Student: What surface does this nanobody cover on its target, a DUF4440 domain-containing protein from Bacillales?

Target: MSNQEDLKAIGTLFARLNDAWNKGDGEAYGNCFTEDADYVTFLGQHLKGRKQIADVHQMLFNGPLKGSVLEYSSLSDLQPRFIAPDAAIVHAIGEVRLAEQAYDPNDRGSINTNVVVKQKGEWKLTAFHNCRIQPMPQGKR

Starting nanobody: EVQLVESGGGLVQAGGSLRLSCVASGITGGFIFAAWYRQPPGNERDWVATIEGSTTRYADSVKGRFTVSRDNAKNTLYLQMNSLEPEDTATYYCWDFFYLIWGQGTLVTVSS

Structure prediction before any mutation:
Amino acid sequence: MSNQEDLKAIGTLFARLNDAWNKGDGEAYGNCFTEDADYVTFLGQHLKGRKQIADVHQMLFNGPLKGSVLEYSSLSDLQPRFIAPDAAIVHAIGEVRLAEQAYDPNDRGSINTNVVVKQKGEWKLTAFHNCRIQPMPQGKR
Amino acid sequence: EVQLVESGGGLVQAGGSLRLSCVASGITGGFIFAAWYRQPPGNERDWVATIEGSTTRYADSVKGRFTVSRDNAKNTLYLQMNSLEPEDTATYYCWDFFYLIWGQGTLVTVSS
């Protein structure tokens, strides 16, 4: 009955996450997550909880990520895999373009594995694990 | 235990130069993603410069005058500050984004 409603709601969730990044709003970014969410950065750092996710991202948005743009290439075609009626796994592919810097194809993208849950009628991320996509090493010759 | 210690601050005349250092202890792999921030007297901390991998970025107010670099054999992050202006007066802080830790800061005073 509502699997299509859940798919739309999950899509809206990731659109909110993307929008919060592009507005430089750490609180809005963190609010896409459950209070106890786990967030693993591309460096393997483990942020614990909505508040730390929000605070760390606000520091980045006020500094090195100021004016940056997150663009999910898969946003219009997320294909959640439901593992329970109220839980799904989502892979999202995106890249961050820094303000006023030339695009660097070796730093072009990330894939993240997410667990999303529905609690009290609302979908939120409860786990996020980021991996930067790296080109294959190319030896000389 | 991870600790960051800044040094190299002091009093300098406008137009002068200083080089700040931030030495890390208790880390492995050196500085991967790190930044300099500064706090002018009575104000909030402002971002100055970031190094991430081989990429550097700078706040508009310091671009062309400041250079961030590192020597990971010495676990040290540097900020070379040239053409200093009185508006650069602040306590300068080193920040590591992986360990989420600040140093204690080093004061830079630029006199006219």

Tutor: It covers a largely hydrophobic patch: the target's helical Val56, Met59 and Leu60, loop residues Leu43, Pro64 and Leu98, and a strand at Gln45. All structures and binding outcomes here are computed, and none comes from an assay. Numbering runs sequentially along each chain, without an antibody scheme.

Student: What does mutating the nanobody's phenylalanine 97 to threonine do?

Tutor: In CDR3, Phe97 rests against the target's Leu60 and Pro64 and makes a backbone hydrogen bond to its Gln45. The variant is predicted to bind more weakly, so the starting design remains the incumbent, our best so far. No reliable pose emerges, but threonine is probably too small and polar here.

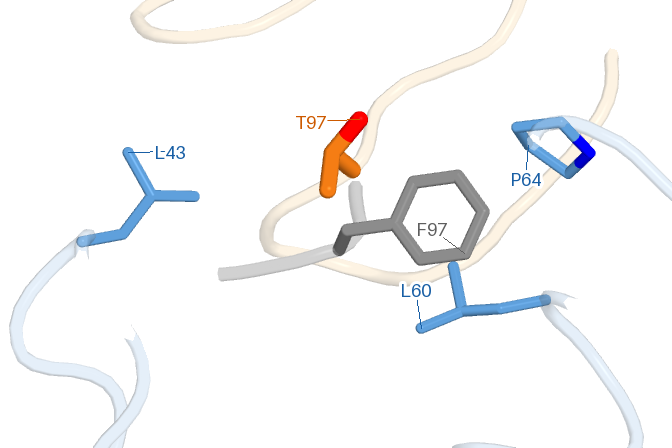
Phenylalanine 97 to threonine, with the old side chain gray, the new one orange, and target Leu43, Leu60 and Pro64 blue. Dashes in these pictures mark polar contacts in a single prediction; the discussion ignores those that don't recur across predictions.

Student: And threonine 50 to lysine, with phenylalanines 97 and 98 to valine?

Tutor: Thr50, in CDR2, touches target Pro64. Phe97 covers target Leu60 and Pro64, and Phe98 meets target Leu43 and Gln45. Predicted binding is much weaker. The pose is uncertain; losing the rings, burying a charge, or both could be responsible.

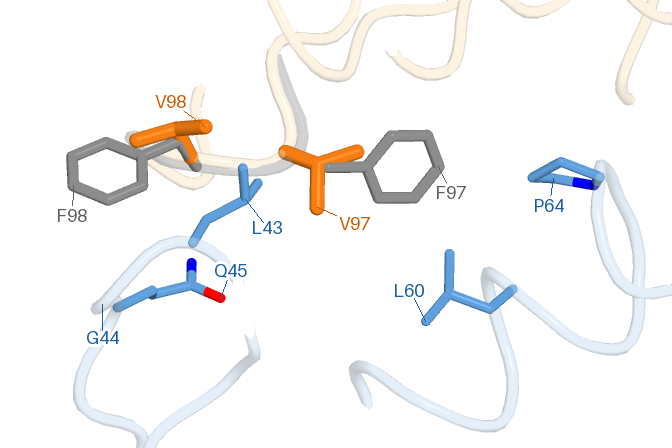
Phenylalanines 97 and 98 to valine, overlaid on the earlier pose beside target Leu43, Gln45, Leu60 and Pro64.

Student: What about threonine 55 to isoleucine and phenylalanine 97 to tryptophan?

Tutor: Thr55, in CDR2, grazes target Gln101, while Phe97 lies on target Leu60 and Pro64. This variant is predicted to bind more tightly and becomes the incumbent. Trp97 keeps the old contacts and adds target Met59, whereas Ile55 only brushes target Asp107. The larger ring may outweigh the hydrogen bonds lost by the nanobody's Tyr37 and Arg57, though this pair cannot separate the mutations.

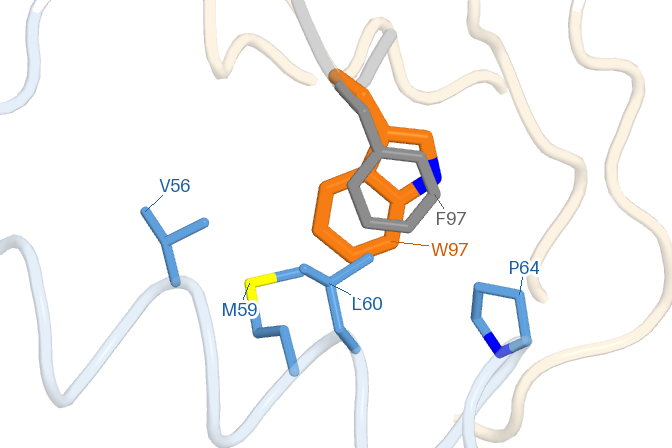
Phenylalanine 97 to tryptophan, with target Val56, Met59, Leu60 and Pro64.

Student: How about isoleucine 32 to valine, threonine 50 to aspartate and leucine 100 to alanine?

Tutor: Ile32, in CDR1, skims target Leu43, Thr50 meets target Pro64, and Leu100, in CDR3, touches target Val56. Together the mutations are expected to reduce affinity sharply. There is no dependable pose, but less hydrophobic surface and a charge beside proline are plausible costs.

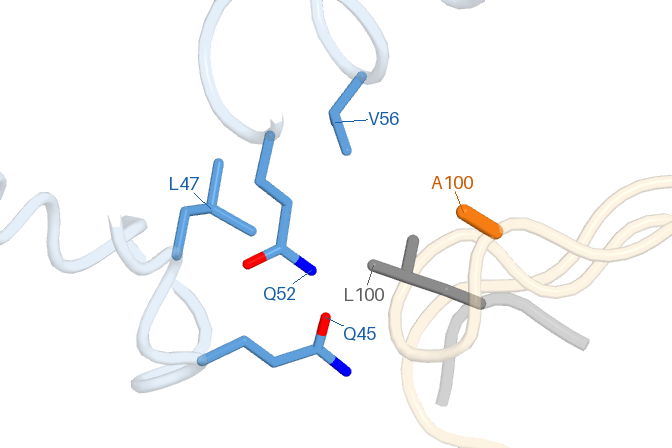
Leucine 100 to alanine, with target Gln45, Leu47, Gln52 and Val56.

Student: And tryptophan 95 to aspartate, tryptophan 97 to phenylalanine and leucine 100 to phenylalanine?

Tutor: These CDR3 residues line the target helix, both tryptophans touching its Met59 and the leucine its Val56. The combination is predicted to destabilize the complex greatly. The new contacts are unclear, though stripping both tryptophans from that methionine seems a likely cause.

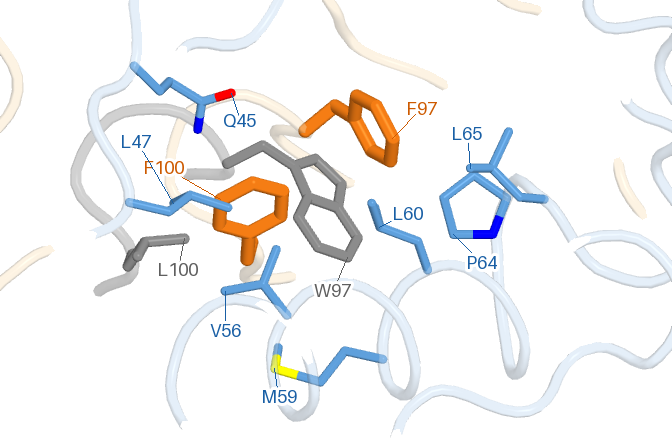
Tryptophan 97 and leucine 100 to phenylalanine, with target Val56, Met59, Leu60 and Pro64.

Student: What of phenylalanine 33 to isoleucine with arginine 57 to lysine?

Tutor: Phe33, in CDR1, bridges target Leu43 and Leu60. Arg57, in CDR2, leans on target Leu98, near the like charge of target Arg108. The variant is predicted to bind far more weakly, and cannot be placed confidently. Isoleucine may fail to span the leucines, while lysine retains the positive charge.

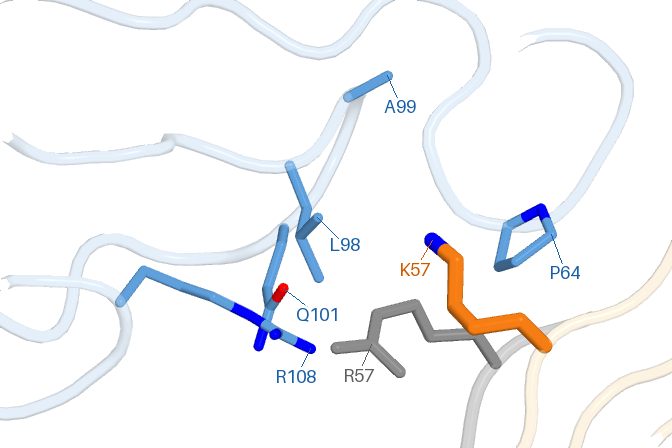
Arginine 57 to lysine, with target Pro64, Leu98, Gln101 and Arg108.

Student: What about threonine 56 to alanine, phenylalanine 98 to methionine and tyrosine 99 to histidine?

Tutor: Thr56 has no lasting contact, Phe98 lies against target Leu43 and Gln45, and Tyr99 just reaches that glutamine. These mutations are expected to enhance affinity, and all are carried forward. Met98 keeps the packing, though its backbone hydrogen bond to target Gln45 is absent here, and Ala56 and His99 make no persistent contact. Trp97 gains target Val56, so the loop may settle differently, but no single mutation can be credited.

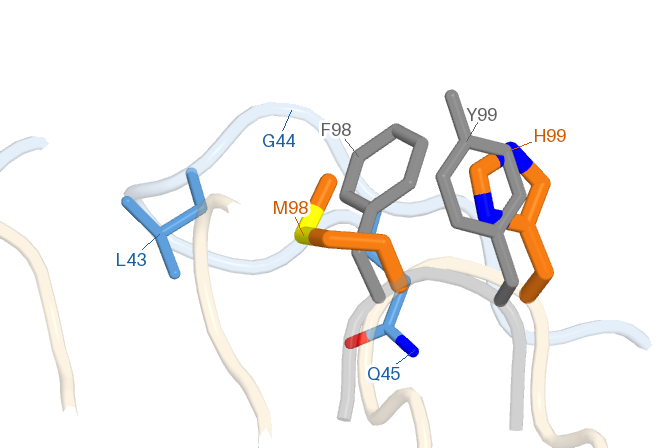
Phenylalanine 98 to methionine and tyrosine 99 to histidine, with target Leu43, Gly44 and Gln45.

Student: And isoleucine 32 to valine, threonine 50 to valine and isoleucine 55 to proline?

Tutor: In this incumbent, Ile32 grazes target Leu43, Thr50 grazes target Pro64, and Ile55 has no regular partner. Predicted binding is essentially unchanged, so the incumbent stays. Both valines sit more firmly on those partners, Pro55 remains free, and Arg57 gains a hydrogen bond to the backbone of target Pro64. Added contacts need not bring a net gain.

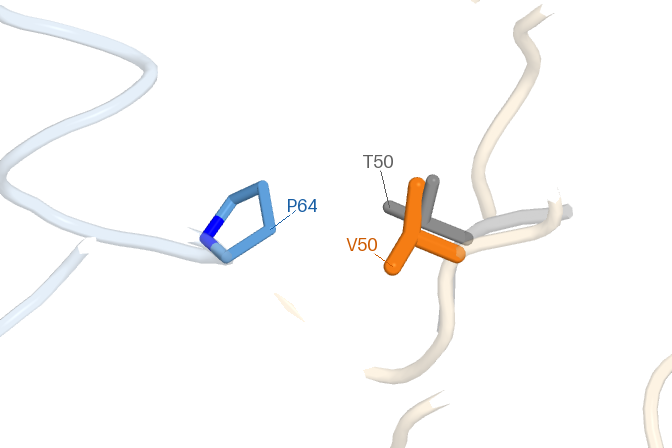
Threonine 50 to valine, beside target Pro64.

Student: What does arginine 57 to leucine do?

Tutor: Arg57 rests on target Leu98. The mutation is predicted to stabilize the complex, giving a new incumbent. Leu57 contacts the target's Pro64, Leu98 and Gln101, and the nanobody's Ile32 settles onto target Leu43. A neutral, hydrophobic side chain probably suits this mostly nonpolar corner and avoids repulsion from target Arg108, which lysine would not.

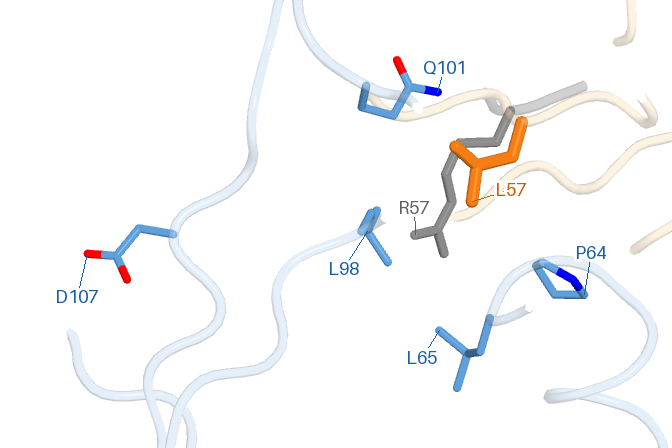
Arginine 57 to leucine, with target Pro64, Leu98 and Gln101.

Student: How about glutamate 52 to lysine, leucine 57 to arginine and tryptophan 97 to methionine?

Tutor: Glu52, in CDR2, touches target Phe42 and forms a salt bridge with target Arg108. Leu57 occupies the corner by target Leu98, and Trp97 covers target Met59, Leu60 and Pro64. Predicted binding is far weaker, with no trustworthy pose. Positive charges near the target's arginine and the missing ring could each contribute.

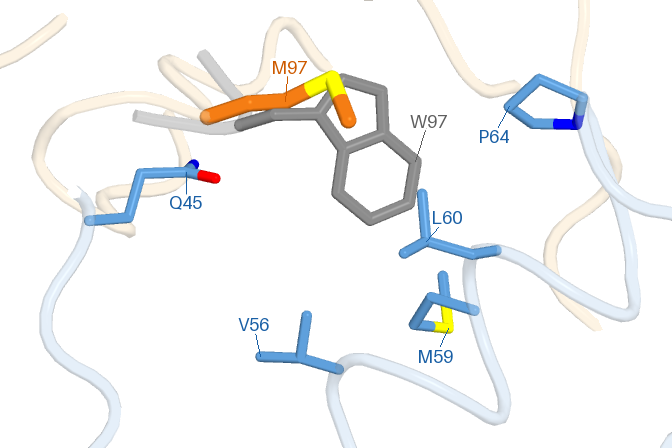
Tryptophan 97 to methionine, with target Gln45, Met59, Leu60 and Pro64.

Student: And glutamate 52 to valine with tryptophan 95 to tyrosine?

Tutor: Glu52 pairs with target Arg108, and Trp95 lies on target Met59. The variant is predicted to bind more weakly. Val52 only skims target Phe42 and Leu43, while Tyr95 still reaches the methionine. The lost salt bridge is the clearest suspect, although the smaller ring may matter too.

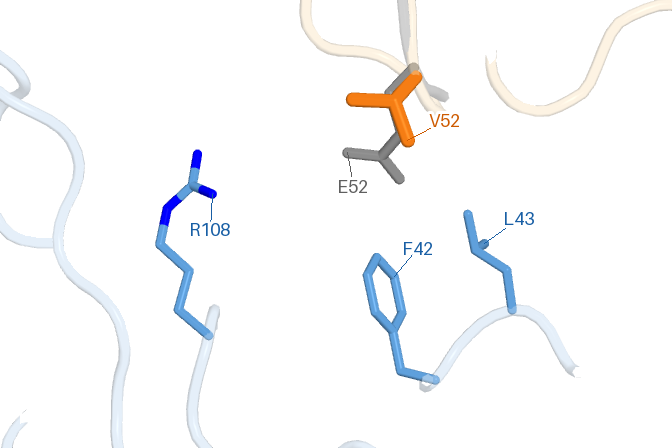
Glutamate 52 to valine, with target Phe42, Leu43 and Arg108.

Student: What about threonine 50 to arginine?

Tutor: Thr50 sits against target Pro64. This mutation alone is expected to reduce affinity greatly. No pose is convincing, but a long, charged side chain probably cannot fit against the proline.

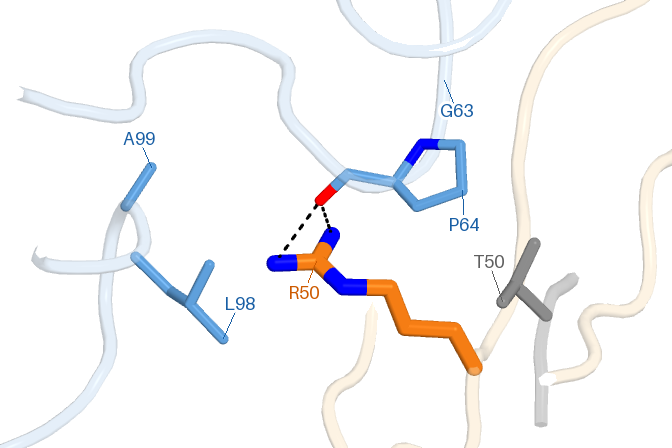
Threonine 50 to arginine, with target Gly63, Pro64, Leu98 and Ala99.

Student: And threonine 50 to isoleucine?

Tutor: Starting from that same contact with target Pro64, predicted binding is much weaker. Ile50 touches the proline, but the nanobody's Leu57 and Trp97 both lose it. Since valine, about threonine's size, is tolerated alongside other mutations, the extra bulk probably pushes the proline away from those neighbours.

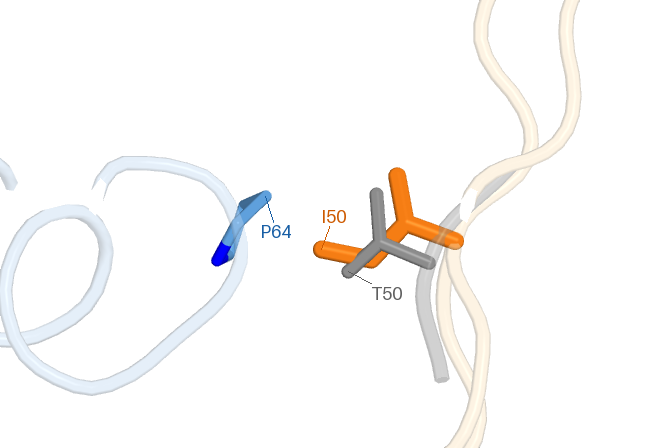
Threonine 50 to isoleucine, beside target Pro64.

Student: What of isoleucine 32 to methionine, phenylalanine 33 to threonine and tryptophan 95 to tyrosine?

Tutor: Ile32 and Phe33 share target Leu43, Phe33 also reaches target Leu60, and Trp95 meets target Met59. The set is predicted to destabilize the complex severely. Met32 loses steady contact and Thr33 keeps only target Leu43, although Tyr95 retains its partner. Trp97 also loses target Pro64, and Met98 loses the backbone hydrogen bond to target Gln45 that it has in the incumbent. CDR1 packing may therefore help position CDR3.

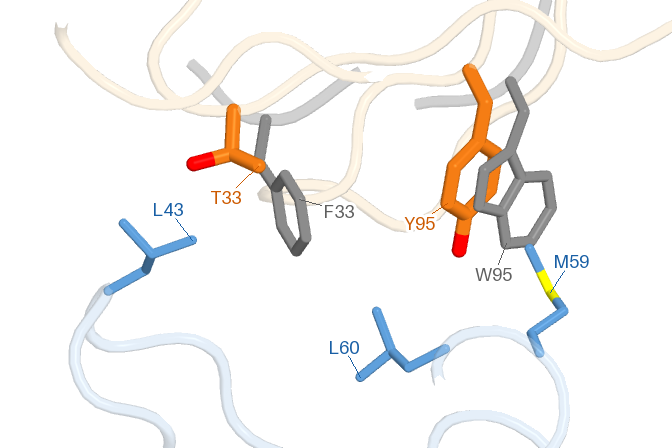
Phenylalanine 33 to threonine and tryptophan 95 to tyrosine, with target Leu43, Met59 and Leu60.

Student: How about isoleucine 55 to threonine, tryptophan 97 to phenylalanine and methionine 98 to phenylalanine?

Tutor: Ile55 brushes target Arg108, Trp97 covers target Met59, Leu60 and Pro64, and Met98 meets target Leu43 and Gln45. The variant is predicted to bind much more weakly. Thr55 has no stable contact and Phe98 keeps methionine's partners, while Phe97 touches target Leu43, Val56 and Leu60. Its loss of target Met59 and Pro64 may be the cost.

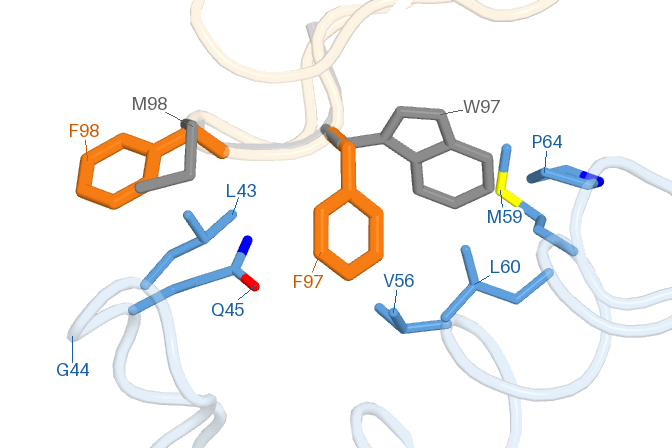
Tryptophan 97 and methionine 98 to phenylalanine, with target Leu43, Gln45, Met59, Leu60 and Pro64.

Student: And tryptophan 97 to phenylalanine by itself?

Tutor: Trp97 spans target Met59, Leu60 and Pro64, and replacing it is expected to reduce affinity sharply. Phe97 keeps the backbone hydrogen bond to target Gln45 but packs only against target Leu60. The nanobody's Tyr37 regains its hydrogen bond to the backbone of target Met59, which apparently cannot compensate. This isolates tryptophan's contribution, most likely the reach of its broad ring.

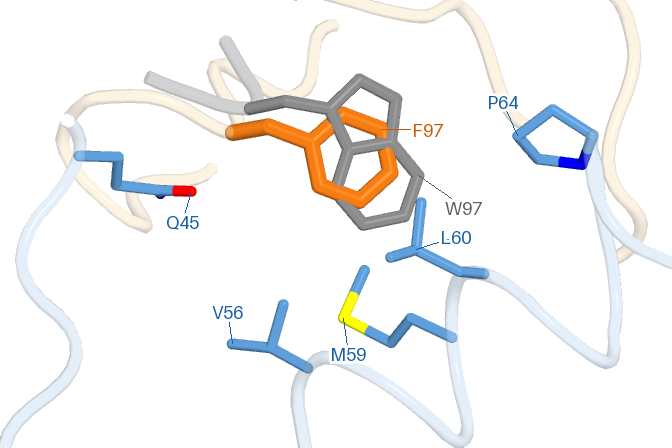
Tryptophan 97 to phenylalanine, with target Gln45, Met59, Leu60 and Pro64.

Student: Which design comes out best overall?

Tutor: The incumbent carrying Ile55, Ala56, Leu57, Trp97, Met98 and His99. It is predicted to bind far more tightly than the start, with a confidently modelled interface.

Its sequence: EVQLVESGGGLVQAGGSLRLSCVASGITGGFIFAAWYRQPPGNERDWVATIEGSIALYADSVKGRFTVSRDNAKNTLYLQMNSLEPEDTATYYCWDWMHLIWGQGTLVTVSS

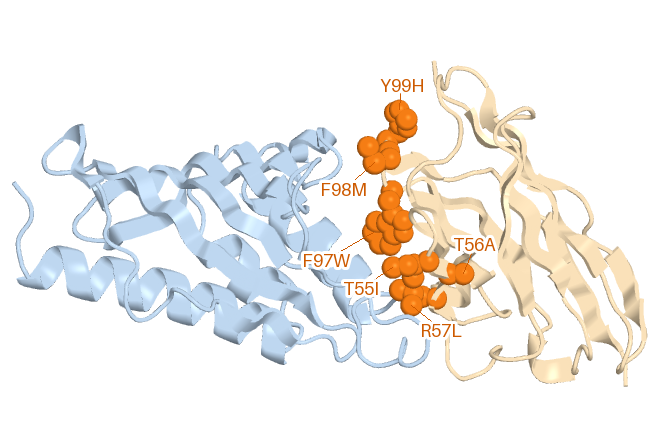
The whole final complex, with the target pale blue, the nanobody pale orange, and side chains differing from the start as orange spheres.

Student: So what does this target want from a binder?

Tutor: The predictions favor closely fitted hydrophobic packing around the target's helix and Pro64. Single mutations give the clearest guidance for the nanobody: tryptophan at 97, leucine rather than arginine at 57, and a small, uncharged residue such as threonine at 50.

Combined mutations suggest, less firmly, keeping aromatic Phe33 across target Leu43 and Leu60, Trp95 on target Met59, Leu100 on target Val56, and acidic Glu52 opposite target Arg108. Met98 fits beside target Leu43 and Gln45, though its own benefit is unresolved. The framework's Trp47 and Trp102 touch target Pro64 and Met59 respectively, but are never varied.

The predictions disfavor shrinking the central aromatic residues, adding bulk at position 50, and probably placing charge against target Pro64 or positive residues near target Arg108.